Mutations in a minibinder designed against nudC

The target was nuclear movement protein nudC from Agaricales.

Target sequence: MSNTDDYDSLSKEEREARDKEDRARERAEQSALPYKWTQELGEVDVNIPVPKGTRAKDLAILIQKKKLSVGLKGQDKILDGELCMEIKVEESTWTIEDNQSVLIHLEKLNKERWWENVLTHHPKIDTRKIEPGNSKLSDLDGETR

Starting binder sequence: MEDENANVHFSESEQRLFKRLMDLYLREHGISPGDEEAVRRWRRMIMKAMVREKRAELRRERQ

A model of the two together, with the target as the first chain:
Amino acid sequence: MSNTDDYDSLSKEEREARDKEDRARERAEQSALPYKWTQELGEVDVNIPVPKGTRAKDLAILIQKKKLSVGLKGQDKILDGELCMEIKVEESTWTIEDNQSVLIHLEKLNKERWWENVLTHHPKIDTRKIEPGNSKLSDLDGETR
Amino acid sequence: MEDENANVHFSESEQRLFKRLMDLYLREHGISPGDEEAVRRWRRMIMKAMVREKRAELRRERQ
């Protein structure tokens, strides 16, 4: 017997309330991460705040097929772990933006799957609720009425 | 030699070029800086193009 059996016995109003609680919990978990991230079907962008005055030479960044490590040299790593899925390393890169943020650009190897997280040990998002960002909403001007 | 292509790294001048290209293309296409989704889309497109060009340069230098 699975937890979904309990969910299926709920009324529509009770399901909506639980879904709202789940979204709030997901938002809280994601906002507690030391980074923000967005994704398209084919790529992931990770934005990592760093101390003011940080220069590229102060950073230790490793981007591998299934591993991401980001940190300041001589300090504990900000991110260190196994990526949700494999990437094309040679098409992935990073930049430092405005001297306060590191942008990690990852090209997915499998461009037909949404990622639930960036690192396998980090909180997951519900990928069934993702709107395709570049193909639908901004191209349909009537949506913003 | 092959290890040097683990991932593409942009120099300071290339990062400035990236910012200039962003400013140019947002202006030419009438994209408001506040339109975060459109800005993000253009950023990705420009970054991918610069990565492709850098990789092509590195390939030519190896030959």
């Amino acid at each position: 017997m699975s937890n979904t059996d309990d969910y299926d016995s709920l009324s529509k109003e009770e399901r909506e309330a639980r879904d709202k609680e789940d979204r709030a919990r997901e938002r809280a978990e994601q906002s507690a991460l030391p980074y923000k991230w967005t994704q398209e079907l084919g790529e992931v962008d990770v934005n990592i705040p760093v101390p003011k005055g940080t220069r590229a030479k102060d950073l230790a960044i490793l981007i591998q097929k299934k591993k991401l490590s980001v940190g300041l040299k001589g300090q504990d790593k900000i991110l260190d772990g196994e990526l949700c899925m494999e990437i094309k390393v040679e098409e992935s890169t990073w930049t430092i933006e405005d001297n306060q943020s590191v942008l990690i650009h990852l090209e997915k190897l499998n461009k037909e799957r949404w990622w639930e997280n960036v690192l396998t040990h980090h909180p997951k998002i519900d990928t069934r609720k993702i709107e395709p960002g570049n193909s639908k909403l901004s191209d349909l001007d009537g949506e913003t009425r | 030699m092959e290890d040097e292509n683990a991932n593409v790294h942009f120099s300071e001048s290339e990062q400035r070029l990236f910012k200039r290209l962003m400013d140019l293309y947002l202006r030419e296409h009438g994209i408001s800086p506040g339109d975060e989704e459109a800005v993000r889309r253009w950023r990705r497109m420009i970054m991918k193009a610069m990565v492709r060009e850098k990789r092509a340069e590195l390939r030519r230098e190896r030959q």

All structures and binding effects were computed, not measured.

The binder variant combining Phe18→Ile and Arg40→Lys was predicted to bind the target more weakly than the starting design, which remained the running best. Phe18, in the binder's first helix, had grazed target Glu97, and Arg40, in its second helix, had rested against target Thr38. The variant could not be placed reliably on the target, and the loss could not be assigned to either mutation.

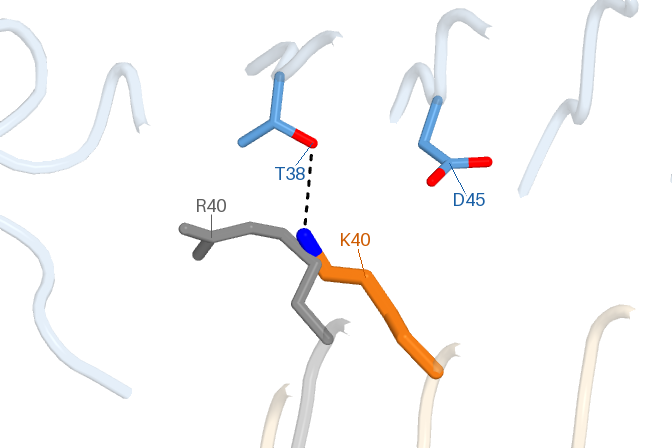
Arg40→Lys near target Thr38 and Asp45, with the old side chain in gray, the new one in orange and target residues in blue. Dashes in these pictures mark polar contacts in a single prediction; the description keeps to bonds found in a majority of the models.

Within the binder, Gln15→Ala with Met47→Gln decreased the predicted affinity. Gln15, in the first helix, had lightly touched target Thr95 and Ile96, while Met47, in the second, had lain across the target's strand residues Thr93, Leu103 and His105. No dependable complex was modelled, but a polar amide plausibly suited that partly nonpolar surface less than methionine did.

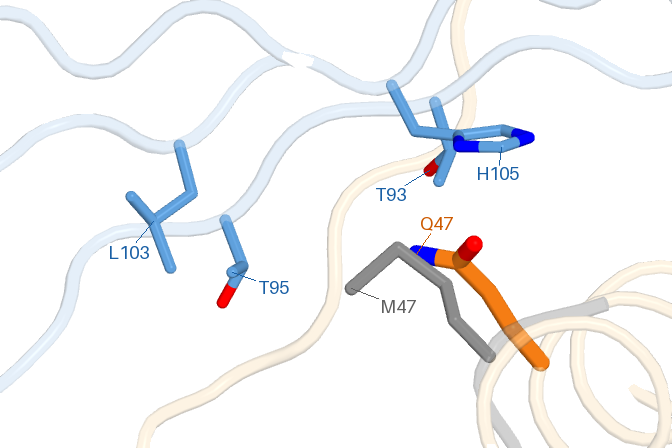
Met47→Gln with target Thr93, Thr95, Leu103 and His105.

The Glu37→Leu, Arg55→Met variant was expected to engage the target less strongly than the running best did. Both positions lay in the second helix, where Glu37 had no lasting target contact and Arg55 leaned on target Glu90 and hydrogen-bonded to its backbone. The new binding mode was uncertain, although methionine could supply neither that bond nor a positive charge beside this acidic loop.

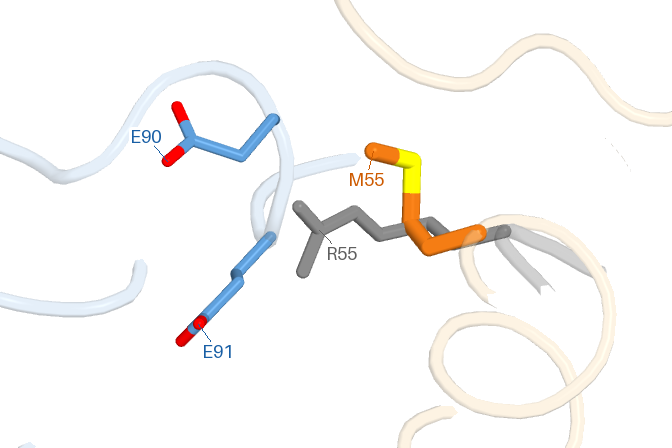
Arg55→Met with target Glu90 and Glu91.

Asn5→Gln with Glu37→Phe was predicted to be neutral for binding. In the binder's N-terminal loop, position 5 traded a faint contact with target Glu90 for one with Val89. Phe37 settled against target Asp139, while binder Met47 and Lys48 lost contact with target Leu103 and Glu107, respectively. Neither mutation was kept.

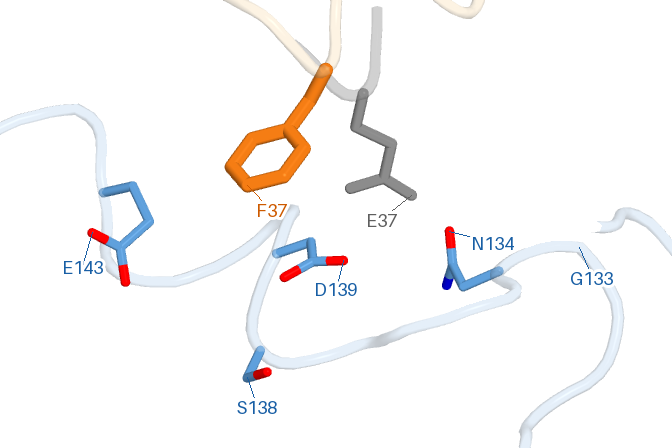
Glu37→Phe with target Asn134, Ser138, Asp139 and Glu143.

The Gln15→Glu, Arg55→Lys variant bound about as well as the running best in the prediction and was not retained. Glu15 stayed at the fringe of the interface. Lys55 gave up the hydrogen bond to the backbone of target Glu90 but still lay against that residue and formed a salt bridge with Glu91. Positive charge may therefore have mattered more than the particular bond.

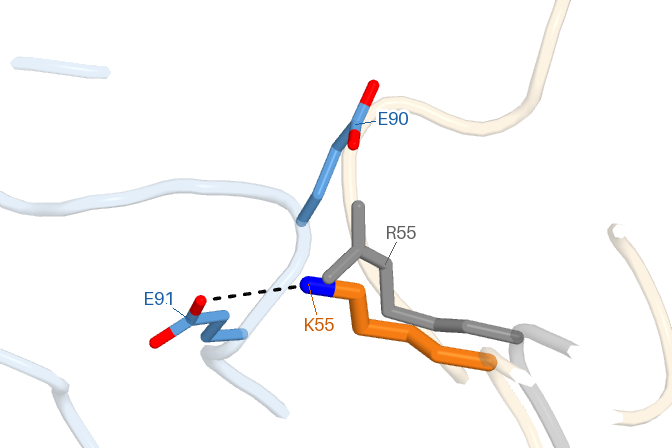
Arg55→Lys with target Glu90 and Glu91.

All told, the Met47→Gln, Val51→Ala variant was predicted to bind more weakly. Val51, one helical turn from Met47, had contacted target Glu91 and Thr93, and the variant yielded no trustworthy placement. Gln47 had now appeared in two unfavorable variants, which cast suspicion on it and left the effect of Ala51 open.

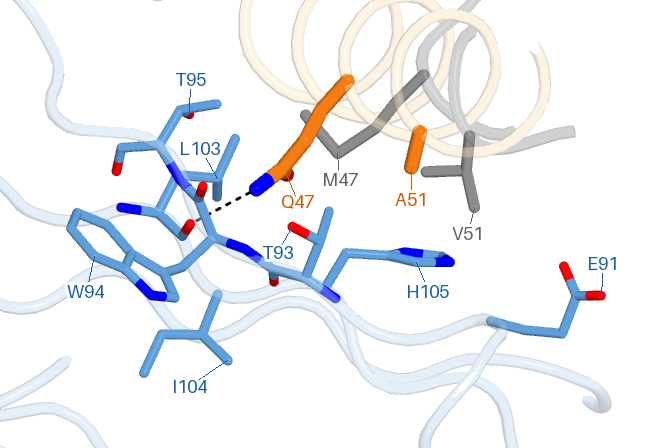
Met47→Gln and Val51→Ala with target Glu91, Thr93, Leu103 and His105.

Combining Met47→Ala with Arg55→His lowered the computed affinity and left the binder's position unresolved. Alanine removed most of the side chain that had covered target Thr93, Leu103 and His105. Histidine was shorter than the arginine that had reached target Glu90 and would be mostly uncharged. Either change could have been responsible.

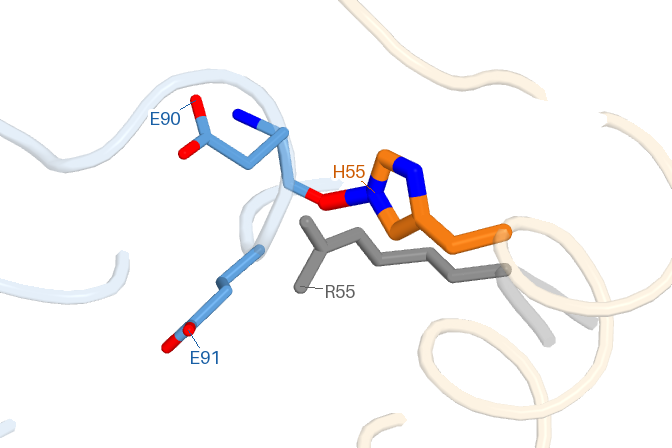
Arg55→His with target Glu90 and Glu91.

The Glu37→Met, Arg43→Met variant engaged the target less strongly in the prediction than the running best did. Glu37 had made no persistent contact, and Arg43, also in the second helix, had only skimmed target Leu103. These sparse contacts did not explain the result, and no reliable complex was available to inspect.

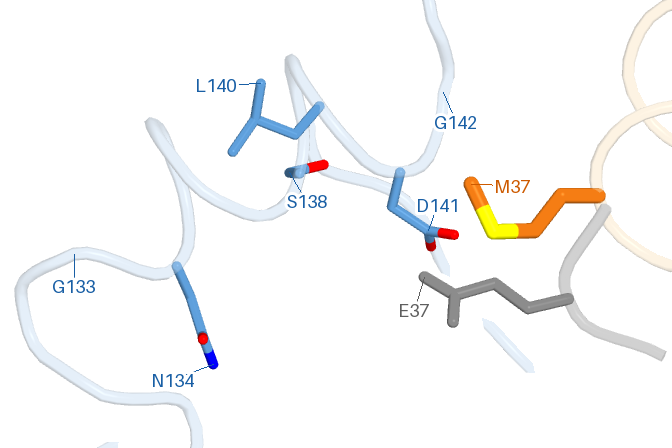
Glu37→Met with target Asn134, Ser138, Leu140 and Asp141.

His9→Pro with Met47→Leu was predicted to be beneficial for binding, and this variant became the running best. Pro9 kept the loop's contact with target Trp94, while Leu47 concentrated on target His105. Binder Gln15 moved against target Thr95 and hydrogen-bonded to the Ile96 backbone, although the binder's Val8 backbone bond to target Thr93 and its Lys48 contact with target Glu107 were lost. Proline may have stiffened the loop, and leucine offered a less flexible nonpolar side chain, but their contributions were not separated.

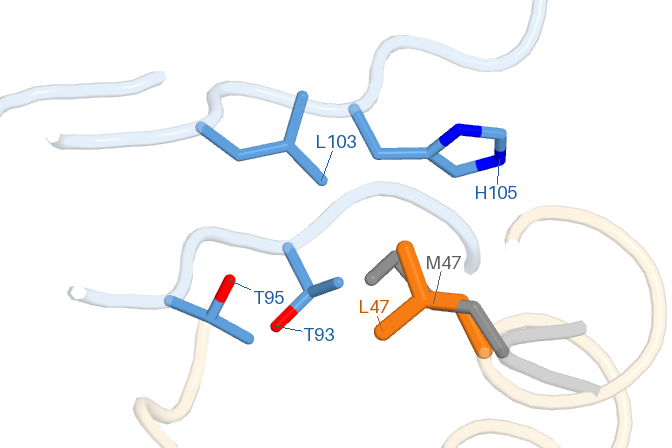
Met47→Leu with target Thr93, Thr95, Leu103 and His105.

The Phe10→Gln, Gln15→Met variant was predicted to bind worse and was set aside. The ring of Phe10, in the binder's loop, had covered target Thr93 and Thr95, which Gln10 merely brushed. Met15 lay against target Ala56 and Trp94 but lacked the hydrogen bond to the Ile96 backbone. The new nonpolar contacts apparently did not make up for what was removed.

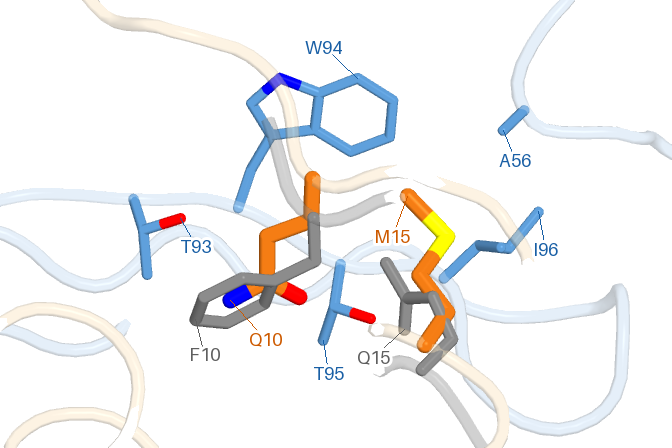
Phe10→Gln and Gln15→Met with target Ala56, Thr93, Trp94, Thr95 and Ile96.

Overall, the Asn5→Arg, Arg40→His variant bound no differently in the model and was not carried forward. Arg5 made glancing contacts with target Ile63, Gln64 and Val89, and position 40 moved from target Thr38 to Asp45, which binder Arg44 no longer lay against. Binder Asn7 and Gln15 gained hydrogen bonds to the backbones of target Ile63 and Trp94, respectively, without net benefit. Arginine thus seemed dispensable at position 40.

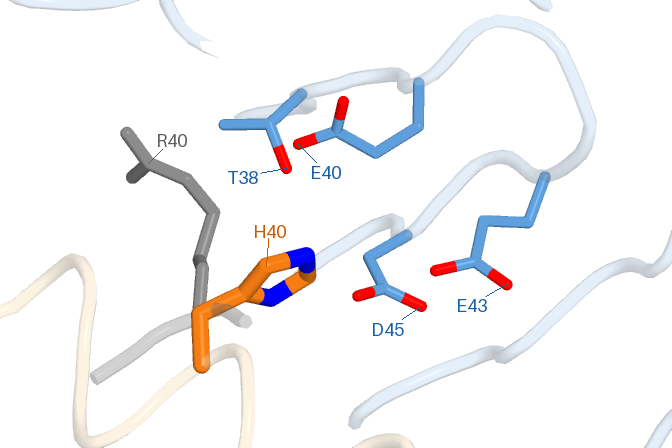
Arg40→His with target Thr38, Glu40, Glu43 and Asp45.

Within the binder, Asn5→Asp with Val51→Ala greatly increased the predicted affinity, making this variant the running best. Asp5 lightly touched target Ile63, Gln64, Lys65 and Val89, its charge perhaps complementing Lys65. Ala51 preserved the contacts with target Glu91 and Thr93, and the binder shifted on the target. Binder Asn7 gained a backbone-to-backbone hydrogen bond with target Ile63 and another bond to Thr93, while binder Arg44 switched its salt bridge from target Glu40 to Glu107. Binder Arg40 and Arg43 released target Thr38 and Glu97, respectively. The smaller alanine may have allowed this reseating, though neither mutation was tested alone.

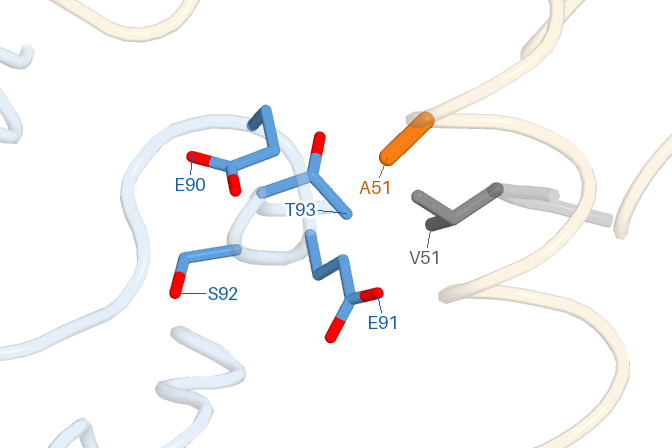
Val51→Ala with target Glu90, Glu91, Ser92 and Thr93.

The Arg41→Phe, Leu47→Met variant was expected to engage the target less strongly than the running best did. Position 41, in the second helix, had no stable target contact before or after. Met47 added target Trp94 and Thr95 to leucine's contacts with Thr93 and His105, while binder Arg44 left target Glu107 for Asp45. A broader footprint at position 47 thus did not guarantee a better prediction.

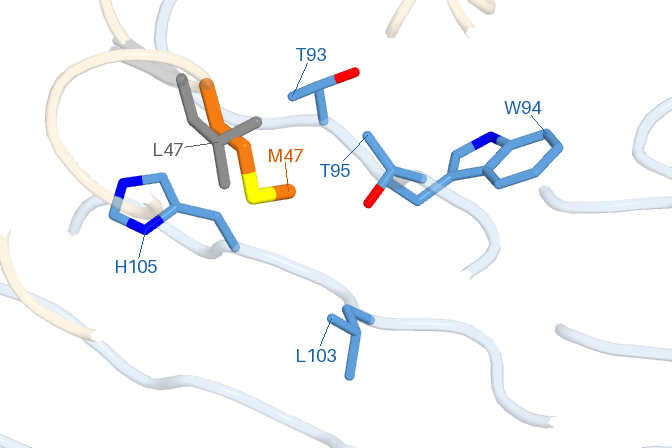
Leu47→Met with target Thr93, Trp94, Thr95 and His105.

Arg41→Phe with Arg55→His was predicted to be strongly detrimental to binding. Phe41 again made no lasting contact, and His55 still rested on target Glu90. Binder Arg40 gained bonds to target Thr38 and Asp45, but the hydrogen bond from binder Asn7 to target Thr93 and the salt bridge from binder Lys48 to target Glu107 disappeared. Losing a positive charge beside the acidic loop was a plausible cause.

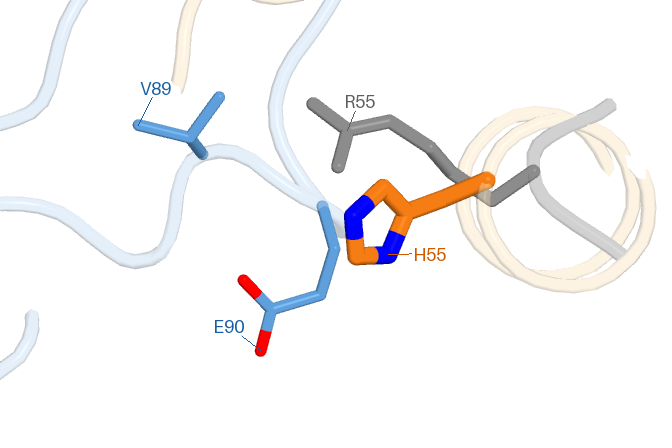
Arg55→His with target Val89 and Glu90.

The Ala38→Gly, Arg41→Phe variant was predicted to bind about as well as the running best and was not adopted. Neither second-helix position held a steady target contact, and the bridge from binder Lys48 to target Glu107 was lost without evident cost. Unless Gly38 masked a penalty, Phe41 was tolerated, which pointed to Met47 and His55 as the liabilities in the two preceding variants.

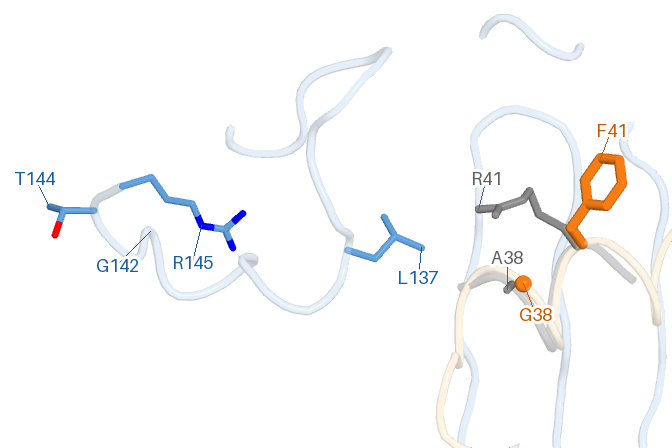
Ala38→Gly and Arg41→Phe with target Leu137, Gly142, Thr144 and Arg145.

All told, the Met45→Arg, Leu47→Met variant bound more weakly in the prediction. Binder position 45, in the second helix, stayed out of sustained contact with the target. Met47 again spread onto target Trp94 and Thr95, and binder Arg44 again lost target Glu107, this time bridging to Glu40, which also lay close to the like charge of binder Glu37. The repetition suggested that methionine fitted this arrangement less well than leucine.

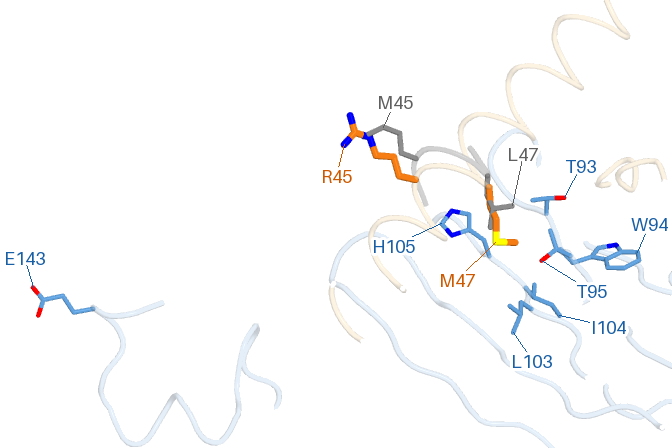
Met45→Arg and Leu47→Met with target Thr93, Trp94, Thr95 and His105.

Pairing Asn7→Ala with Leu47→Met sharply decreased the predicted affinity. Ala7 retained the loop's backbone bond and contact with target Ile63 but lost the hydrogen bonds to Thr93 and the Ser92 backbone. Met47 behaved as before, and binder Arg44 once more left target Glu107. The decline exceeded that of the other Leu47→Met variants, suggesting that the asparagine amide was an important anchor.

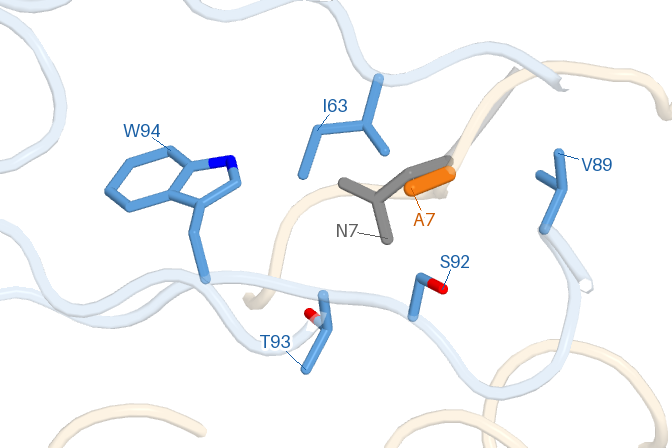
Asn7→Ala with target Ile63, Ser92 and Thr93.

The Lys19→Val, Ala51→Trp variant was predicted to engage the target less strongly than the running best did. Val19, in the first helix, lost lysine's faint contacts with target Ile96 and Asp98. Trp51 lay against target Glu91, Ser92 and Thr93 and hydrogen-bonded to the Glu90 and Ser92 backbones, but the binder shifted. Its Asn7 lost the bonds to target Ser92 and Thr93 and traded its backbone pairing with Ile63 for a side-chain bond. The bulky indole probably gained local contacts at the expense of this anchor.

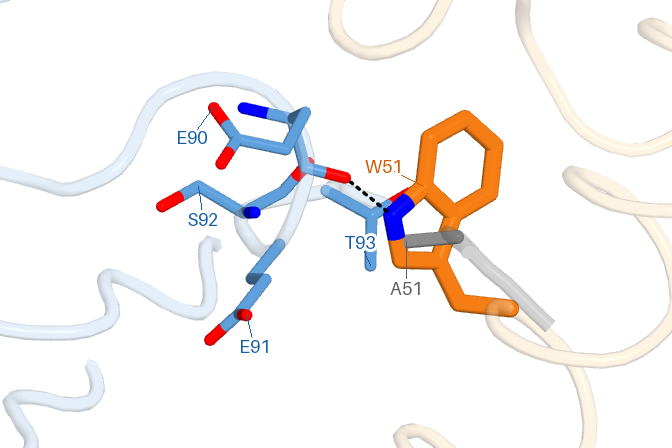
Ala51→Trp with target Glu90, Glu91, Ser92 and Thr93.

The best design overall carried Asn5→Asp, His9→Pro, Met47→Leu and Val51→Ala. It was predicted to bind far better than the starting design, with a confidently modelled interface.

Final binder sequence: MEDEDANVPFSESEQRLFKRLMDLYLREHGISPGDEEAVRRWRRMILKAMAREKRAELRRERQ

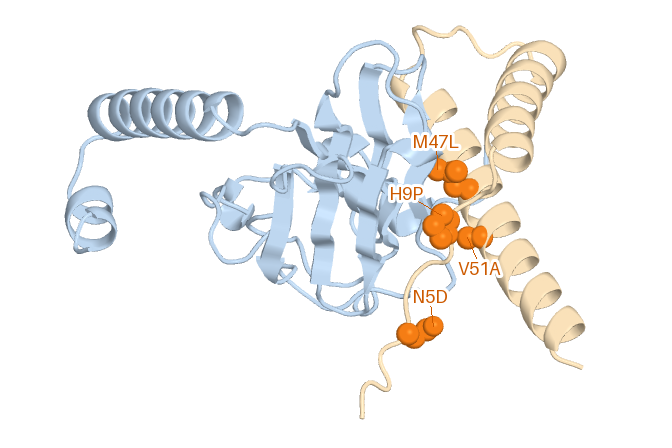
The final complex, with the target in pale blue, the binder in pale orange and side chains differing from the start as orange spheres.

The predictions favored a binder that held the target strand from Thr93 to Ile96 with both hydrogen bonds and nonpolar contacts. Binder position 7 called for an asparagine amide reaching target Ser92 and Thr93, with its backbone paired to Ile63. Binder Pro9 lay against target Trp94, the aromatic Phe10 and Phe18 against Thr95, and Gln15 bonded to the Ile96 backbone. On the binder's second helix, the predictions favored leucine at position 47, over target Thr93 and His105, and a small alanine at 51, beside target Glu91 and Thr93.

The surrounding acidic surface was matched by long, positive side chains. The clearest case was binder position 55, beside target Glu90, where lysine also appeared acceptable. Binder Arg43 paired with target Asp45, Arg44 and Lys48 with Glu107, and Arg52 with Glu91, whereas position 40 tolerated histidine. The predictions disfavored variants with Ala7, Gln10, Gln47, Ala47, a return to Met47, Trp51, Met55 or His55, and showed no gain from adding nonpolar bulk at 37 or 41. Because mutations were always made in pairs, each of these preferences remained an inference.